Side-chain requirements for a nanobody against a thiol:disulfide interchange protein

The site considered here, on a thiol:disulfide interchange protein from Enterobacteriaceae, poses a problem of mixed chemistry. Its loops and helices place nonpolar side chains beside charges and exposed backbone, so a binder must cover the former without leaving the latter short of partners. Every effect reported is judged from a predicted complex, so structures and outcomes alike are computed, not measured.

Target sequence: MTLFLTPDGKHVISGYLYDDKGQNLSEGYFKEAIYTPLGREMWKELNDAGPLKEGADSAARKVIVFADPFCPYCKTFWSAAQPWVKAGKVQLNTLLVAFLNPKSGRYATAILNAKDPVAAWQEYELSGGKKVPRFDGVTPRETFNLLQHNQKLMDDLGASATPAIYYMNEQNELQQVVGMPDKKQLLEMFGPEP

Starting nanobody: QVQLQESGGGLVQAGGSLRLSCAASAADLTNYWLGWYRQAPGKERAAAAAASYAGYIYAADSVKGRFTISRDNAKNTVYLQMNSLKPEDTAVYYCAAENEYNEELDYWGQGTQVTVSS

Backbone model:
């Protein structure tokens, strides 16, 4: 649905605009004027949220995923991404959230406060959730704030399940996949098999 | 300090139902899961079901479809509706308030016995 401003700028008309051949003109305009700039701003917020980065900064493609430590499909997705990550074709960036299990926040805290959080996350996912770093301290305020911010960002993006996956397509438009992607979606986000 | 008061345990025949209740003392429990652990004789205490302040639900596979947890944030109270009870559900059920980030802030109830006879 497209919003149009009257010439005086004081009134809004809601609807669809068609040309004389029945082509919907509103979708293209709305996409270019509203959705694409908003998606680029949201992409910036996802990058600024401080994700765990796997793979080279020079990788041609970046994929950002919300993951809960107790999410089975998050482990499946992580494993599916590894060939591209190891080949240097994809940088996989993970924003931890904690809503599936009473222990999700504790596991996320232990990973984020490990000596090498990225390595701890990789070992956790590779082990199927069996290798959790030891964390004996009180959760730092900054870790607590990070996890709450990640959850709010996921909620604001309208994702209610993990994995919630974000990437920019070849047209520089933000894409979202919630749940385990199918093969076509994996190839779109990661590119050709390495 | 949070105090947890359980009620509703007892003896029931297999196939029957029980409803457990746990009221927490007045406290800010926004960062807590309220729920139930159970411990059968000779076994380790295991999580059964829990509800977050935000309304997220956890249930162990062994009780999914039979146990329903609900949480009343205004009353700081959590309820466990246990249906289709089996003898293997016999255990002491402990109410728990689990801090989302720090286990040293966890609170535990005294436990209530649930016995399911065949």
């Amino acid at each position: 649905m497209t919003l149009f401003l009257t010439p005086d700028g004081k009134h809004v008309i809601s609807g669809y605009l068609y040309d004389d051949k029945g082509q919907n003109l509103s979708e293209g305009y709305f996409k270019e004027a509203i959705y694409t700039p908003l998606g680029r701003e949201m992409w910036k917020e996802l990058n600024d949220a401080g994700p765990l980065k796997e793979g080279a900064d020079s990788a041609a493609r970046k994929v950002i995923v919300f993951a809960d430590p107790f999410c089975p499909y998050c482990k499946t997705f992580w494993s599916a991404a590894q060939p591209w990550v190891k080949a240097g074709k994809v940088q996989l960036n993970t924003l931890l959230v904690a809503f599936l299990n009473p222990k999700s926040g504790r596991y996320a805290t232990a990973i984020l406060n490990a000596k090498d959080p990225v390595a701890a996350w990789q070992e956790y996912e590779l082990s199927g959730g069996k290798k959790v770093p030891r964390f004996d301290g009180v959760t730092p305020r900054e870790t607590f704030n990070l996890l709450q911010h990640n959850q709010k960002l996921m909620d604001d993006l309208g994702a209610s399940a993990t994995p919630a996956i974000y990437y920019m397509n070849e047209q520089n438009e933000l894409q979202q996949v919630v749940g385990m992607p199918d093969k076509k979606q994996l190839l779109e986000m990661f590119g050709p098999e390495p | 300090q949070v105090q947890l008061q359980e009620s509703g345990g007892g003896l029931v025949q297999a196939g029957g139902s029980l409803r457990l209740s746990c009221a927490a003392s007045a406290a800010d429990l926004t960062n807590y899961w309220l729920g139930w652990y159970r411990q059968a004789p000779g076994k380790e205490r295991a999580a059964a079901a829990a509800a977050s302040y935000a309304g997220y639900i956890y249930a162990a596979d062994s009780v999914k479809g039979r146990f329903t947890i609900s949480r009343d944030n205004a009353k700081n109270t959590v309820y466990l509706q246990m249906n289709s009870l089996k003898p293997e559900d016999t255990a002491v059920y402990y109410c728990a308030a689990e801090n989302e980030y720090n286990e040293e802030l966890d609170y535990w109830g005294q436990g209530t016995q649930v016995t399911v006879s065949s």

Numbering is sequential along each chain, not by an antibody scheme. All substitutions are in the binder, and each mutant is built on and compared with the incumbent, the best design so far.

(1) Tyr101Asp/Asp106Pro alters CDR3, where the tyrosine lies against target Gly105, Thr139 and Phe144 and the aspartate pairs with target Arg106. The predicted result is far poorer binding. No reliable pose emerges; losing either the ring or the salt bridge could be responsible.

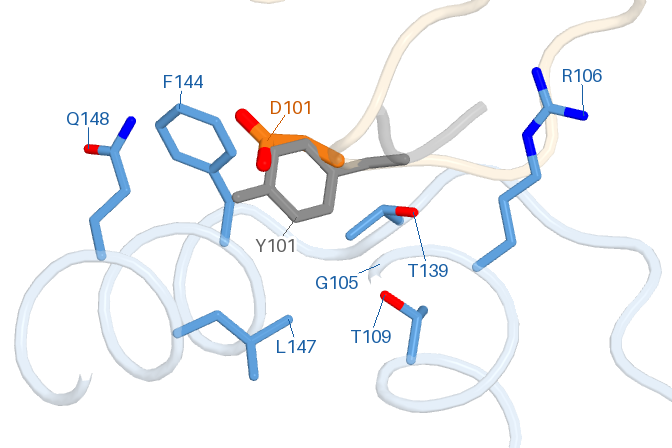
Tyr101Asp is overlaid on the earlier pose, with the old side chain gray, the new one orange, and target residues including Gly105, Thr139 and Phe144 blue. The close-ups each come from a single predicted structure, whose polar contacts are dashed; a bond that most other predictions lack is treated as absent in the text.

(2) Glu100Ser/Leu105Tyr replaces a CDR3 glutamate, hydrogen-bonded backbone to backbone with target Arg106, and a leucine without steady contact. Applied to this binder, the pair yields tighter predicted binding and gives a new incumbent. Serine keeps the bond, while tyrosine only grazes target Val138, so the contacts leave the gain unexplained.

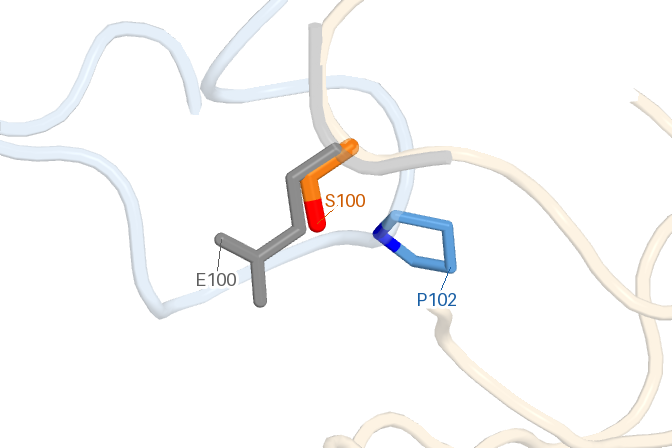
Glu100Ser is shown with target Pro102.

(3) Asn99Leu/Tyr105Phe changes a CDR3 asparagine with a backbone hydrogen bond to target Arg106, and the tyrosine beside target Val138. Swapped into the incumbent, it severely impairs modelled binding. Leucine scarcely reaches the arginine, phenylalanine has no steady partner, and binder Tyr37 loses its bond to target Lys103. A new backbone bond from binder Ser100 to target Gly105 apparently cannot compensate.

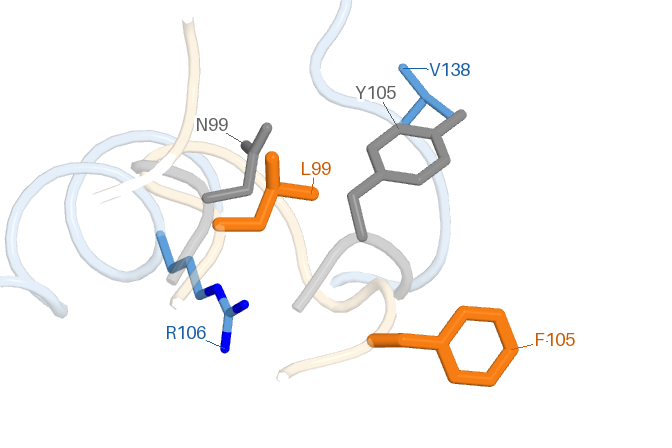
Asn99Leu/Tyr105Phe is shown with target Arg106 and Val138.

(4) Ala54Arg lengthens a CDR2 residue that has no lasting target contact. This mutant's predicted grip is looser than before. The arginine forms a salt bridge with target Asp155, so the contacts do not explain the decline.

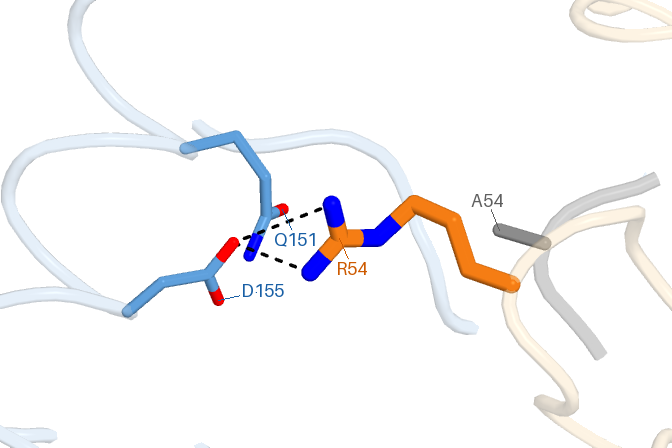
Ala54Arg appears with target Gln151 and Asp155.

(5) Trp33Met/Asn102Val replaces the CDR1 tryptophan resting on target Phe99, Asn101 and Pro102, and a CDR3 asparagine that brushes target Arg106 and Gly137 through Thr139. Introducing the pair greatly lowers predicted affinity. No dependable pose remains, possibly because flexible methionine cannot reproduce the broad indole face.

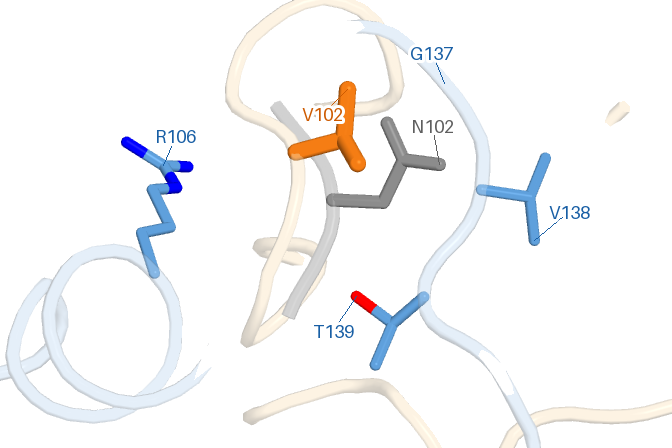
Asn102Val appears with target Arg106, Gly137, Val138 and Thr139.

(6) Trp33Lys/Asn99Trp/Asn102Phe/Asp106Glu changes those same two positions and two CDR3 partners of target Arg106. The computed verdict is much poorer binding. The complex is uncertain; lost packing, crowding by the new rings or an altered salt bridge might each contribute.

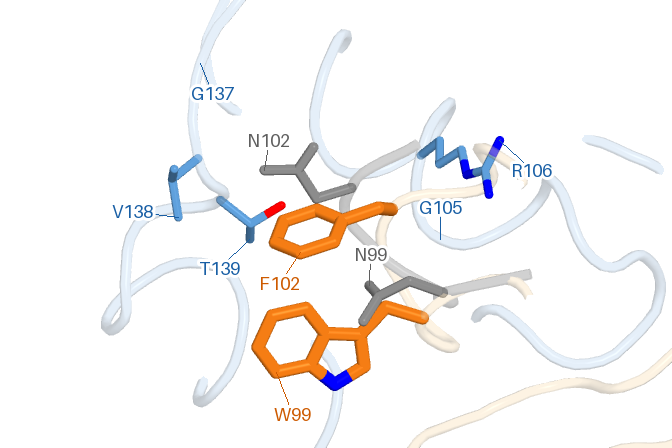
Asn102Phe and Asn99Trp are overlaid on the earlier pose, with target Gly105, Arg106 and Gly137 through Thr139.

(7) Trp33Arg/Tyr56Trp/Ile57Met/Glu103Tyr alters the tryptophan, CDR2 residues that meet target Phe99 and skim target Leu100, and a CDR3 glutamate against target Arg106. Together these yield a far looser binder in prediction. No pose is trustworthy, and a charge beside the largely nonpolar target loop is only one possible cause.

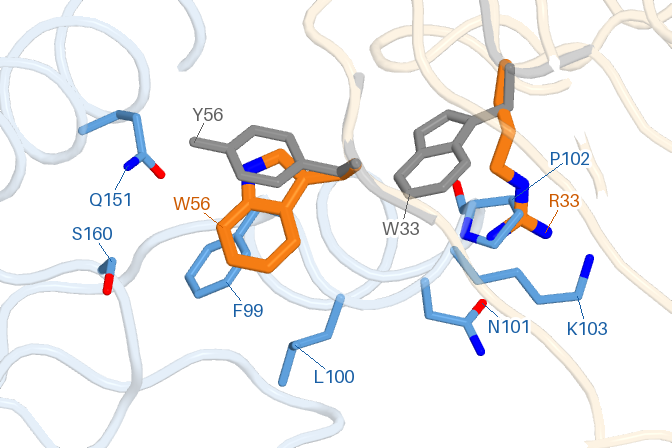
Tyr56Trp and Trp33Arg are overlaid on the earlier pose, with target Phe99 through Lys103, Gln151 and Ser160.

(8) Glu98Met/Asn102Val replaces a CDR3 glutamate that touches target Pro102 and pairs with target Lys103, along with the lightly engaged asparagine. The change leaves predicted binding about the same, and the incumbent stays. Both new residues make glancing contacts, while the salt bridge and the bonds from binder Tyr37 and Tyr101 to target Lys103 and Thr139 disappear. These seem dispensable here, and the tolerance of valine points to Trp33Met as the likelier liability in mutant 5.

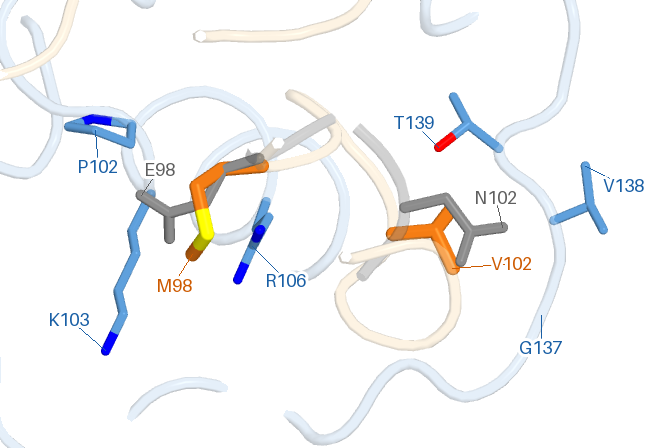
Asn102Val and Glu98Met appear with target residues including Pro102, Lys103, Arg106 and Thr139.

(9) Trp33Ser/Tyr56Ala/Ser100Gly/Tyr101Met removes two rings from target Phe99, a serine backbone-bonded to target Arg106, and a ring contacting target Gly105, Thr139, Phe144 and Leu147. The mutant's modelled hold is far looser than before. It has no credible pose, plausibly because so much aromatic surface is lost.

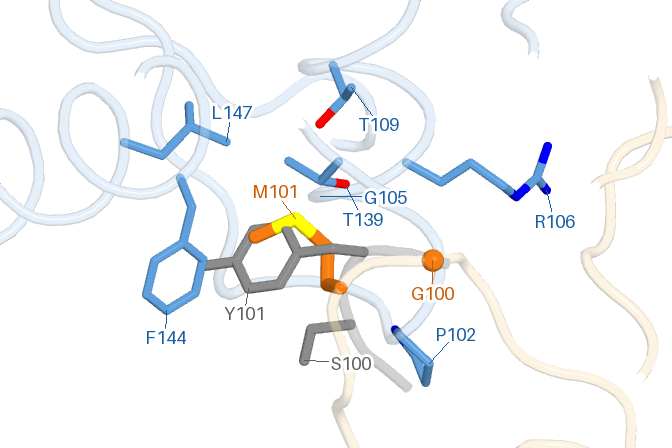
Tyr101Met and Ser100Gly appear with target residues including Arg106, Phe144 and Leu147.

(10) Leu29Thr/Ala54Arg/Ile57Thr/Asn102Gly changes CDR1 and CDR2 residues without steady contacts, the isoleucine skimming target Leu100, and the asparagine near target Thr139. Introducing the set raises predicted affinity, and all four substitutions enter the incumbent. Gly102 bonds backbone to backbone with target Thr139, Arg54 meets target Gln151 and pairs with target Asp155, and the threonines add no contacts. Binder Trp33 gains target Leu100, binder Tyr56 bonds to the backbone of target Ser160, and binder Tyr101 exchanges packing against target Gly105 and Thr139 for Ala98. Glycine may let the loop settle closer, although its effect is not isolated. Since Ala54Arg alone is unfavorable, its companions evidently matter.

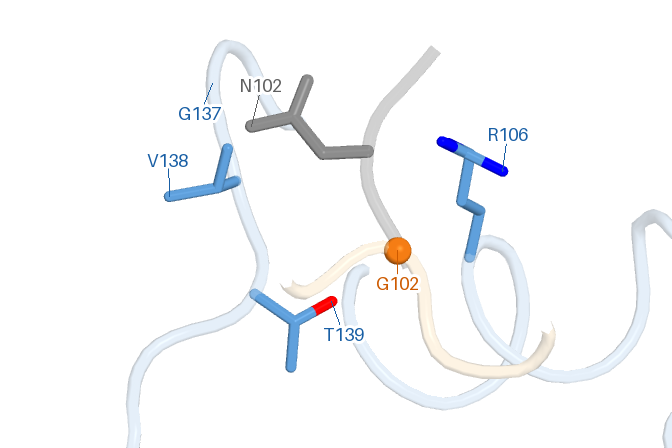
Asn102Gly is shown with target Arg106 and Gly137 through Thr139.

(11) Trp33Leu/Arg54Asn replaces the indole spanning target Phe99 through Pro102 and the arginine at target Gln151 and Asp155. The outcome is far poorer predicted binding. No convincing pose is found, perhaps because leucine covers too little of the loop, though the arginine is also lost.

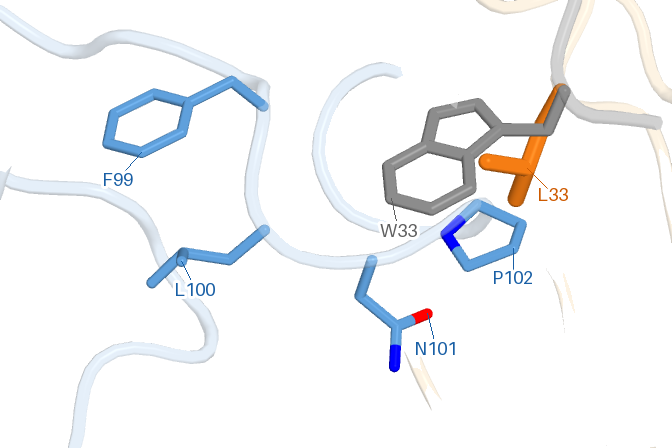
Trp33Leu is overlaid on the earlier pose, with target Phe99 through Pro102.

(12) Trp33Met/Arg54Lys alters the same contacts, retaining a nonpolar residue and a positive charge. Applied to the incumbent, it yields a binder expected to be much looser. Its placement is unresolved, suggesting that shape matters beyond chemical class at one or both positions.

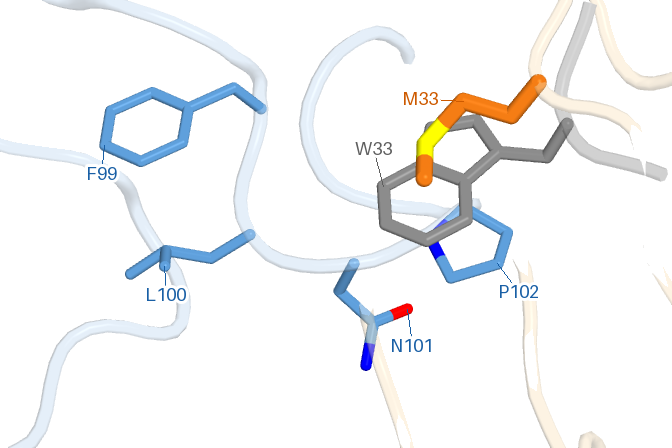
Trp33Met is shown with target Phe99 through Pro102.

(13) Trp33Gln/Tyr58Phe/Asn99Asp/Glu103His changes the tryptophan, a CDR2 tyrosine on target Pro102, the asparagine bonded to target Arg106, and a glutamate now against target Phe144. Swapped in together, they sharply impair computed binding. No reliable complex results; removal of the indole is again a plausible cause, but is not isolated.

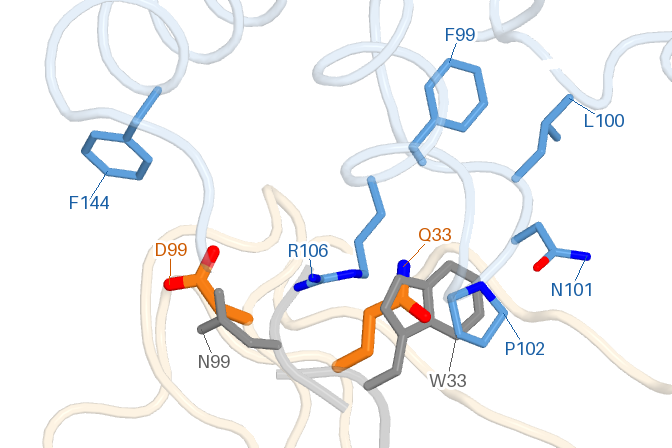
Trp33Gln and Asn99Asp appear with target Phe99 through Pro102, Arg106 and Phe144.

(14) Gly102Asp adds a side chain where CDR3 bonds backbone to backbone with target Thr139. The mutant's predicted grip is much looser than before. Aspartate contacts target Val138 and forms hydrogen bonds with target Thr139, but binder Tyr56 loses its bond to target Ser160, and binder Tyr101 trades target Ala98 and Gln148 for Gly105. The local gains probably come at the cost of shifting the wider interface.

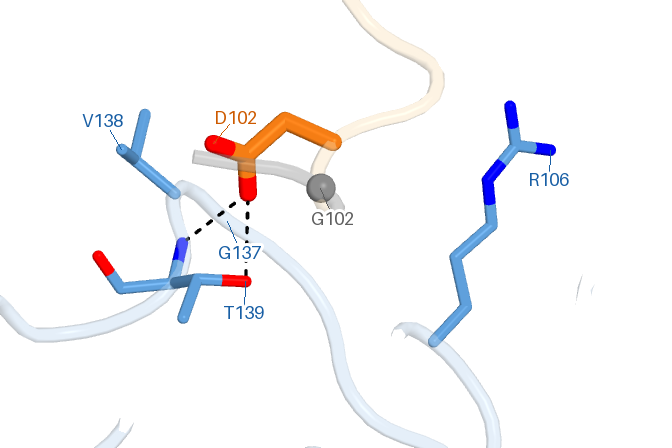
Gly102Asp is shown with target Arg106 and Gly137 through Thr139.

(15) Tyr105Leu restores the original residue at a CDR3 position that now lacks steady target contact. Introducing it raises predicted affinity, and this mutant becomes the incumbent. Leucine makes no lasting contact either, so any benefit is presumably indirect. In hindsight, Glu100Ser is the likelier source of the gain in mutant 2, although the background differs.

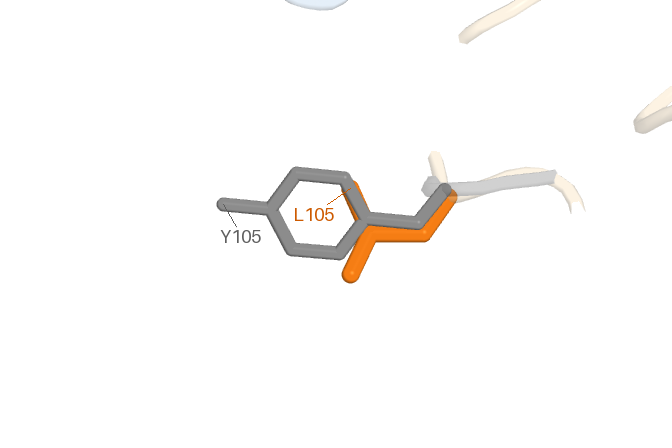
Tyr105Leu is shown with no target residue near enough to draw.

The best design overall carries Leu29Thr/Ala54Arg/Ile57Thr/Glu100Ser/Asn102Gly. It is predicted to bind far better than the starting nanobody, through a confidently modelled interface.

Final sequence: QVQLQESGGGLVQAGGSLRLSCAASAADTTNYWLGWYRQAPGKERAAAAAASYRGYTYAADSVKGRFTISRDNAKNTVYLQMNSLKPEDTAVYYCAAENSYGEELDYWGQGTQVTVSS

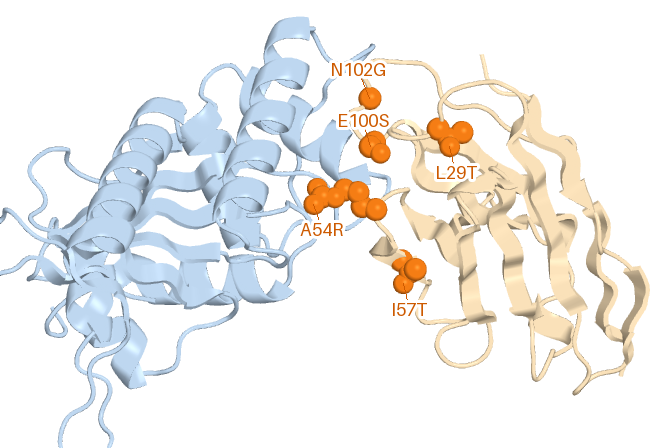
The final complex shows the target in pale blue, the binder in pale orange, and side chains that differ from the start as orange spheres.

The predictions favor aromatic coverage of two patches. Binder Trp33, Tyr56 and Tyr58 cover the target loop from Phe99 to Pro102, while binder Tyr101 sits against target Ala98, Phe144, Leu147 and Gln148. Binder Asn99 through Gly102 supply backbone hydrogen bonds to target Gly105, Arg106 and Thr139, and the preferred designs have small residues at binder positions 100 and 102. Salt bridges join binder Asp106, Glu98 and Arg54 to target Arg106, Lys103 and Asp155, respectively, although the glutamate appears replaceable and the arginine is favored only in combination.

The predictions disfavor aspartate at binder position 102 and every mutant that replaces binder Trp33, Asn99 or Tyr101, though none of these three is changed alone. They favor keeping the rings and backbone bonds in place over adding a local contact that disturbs them.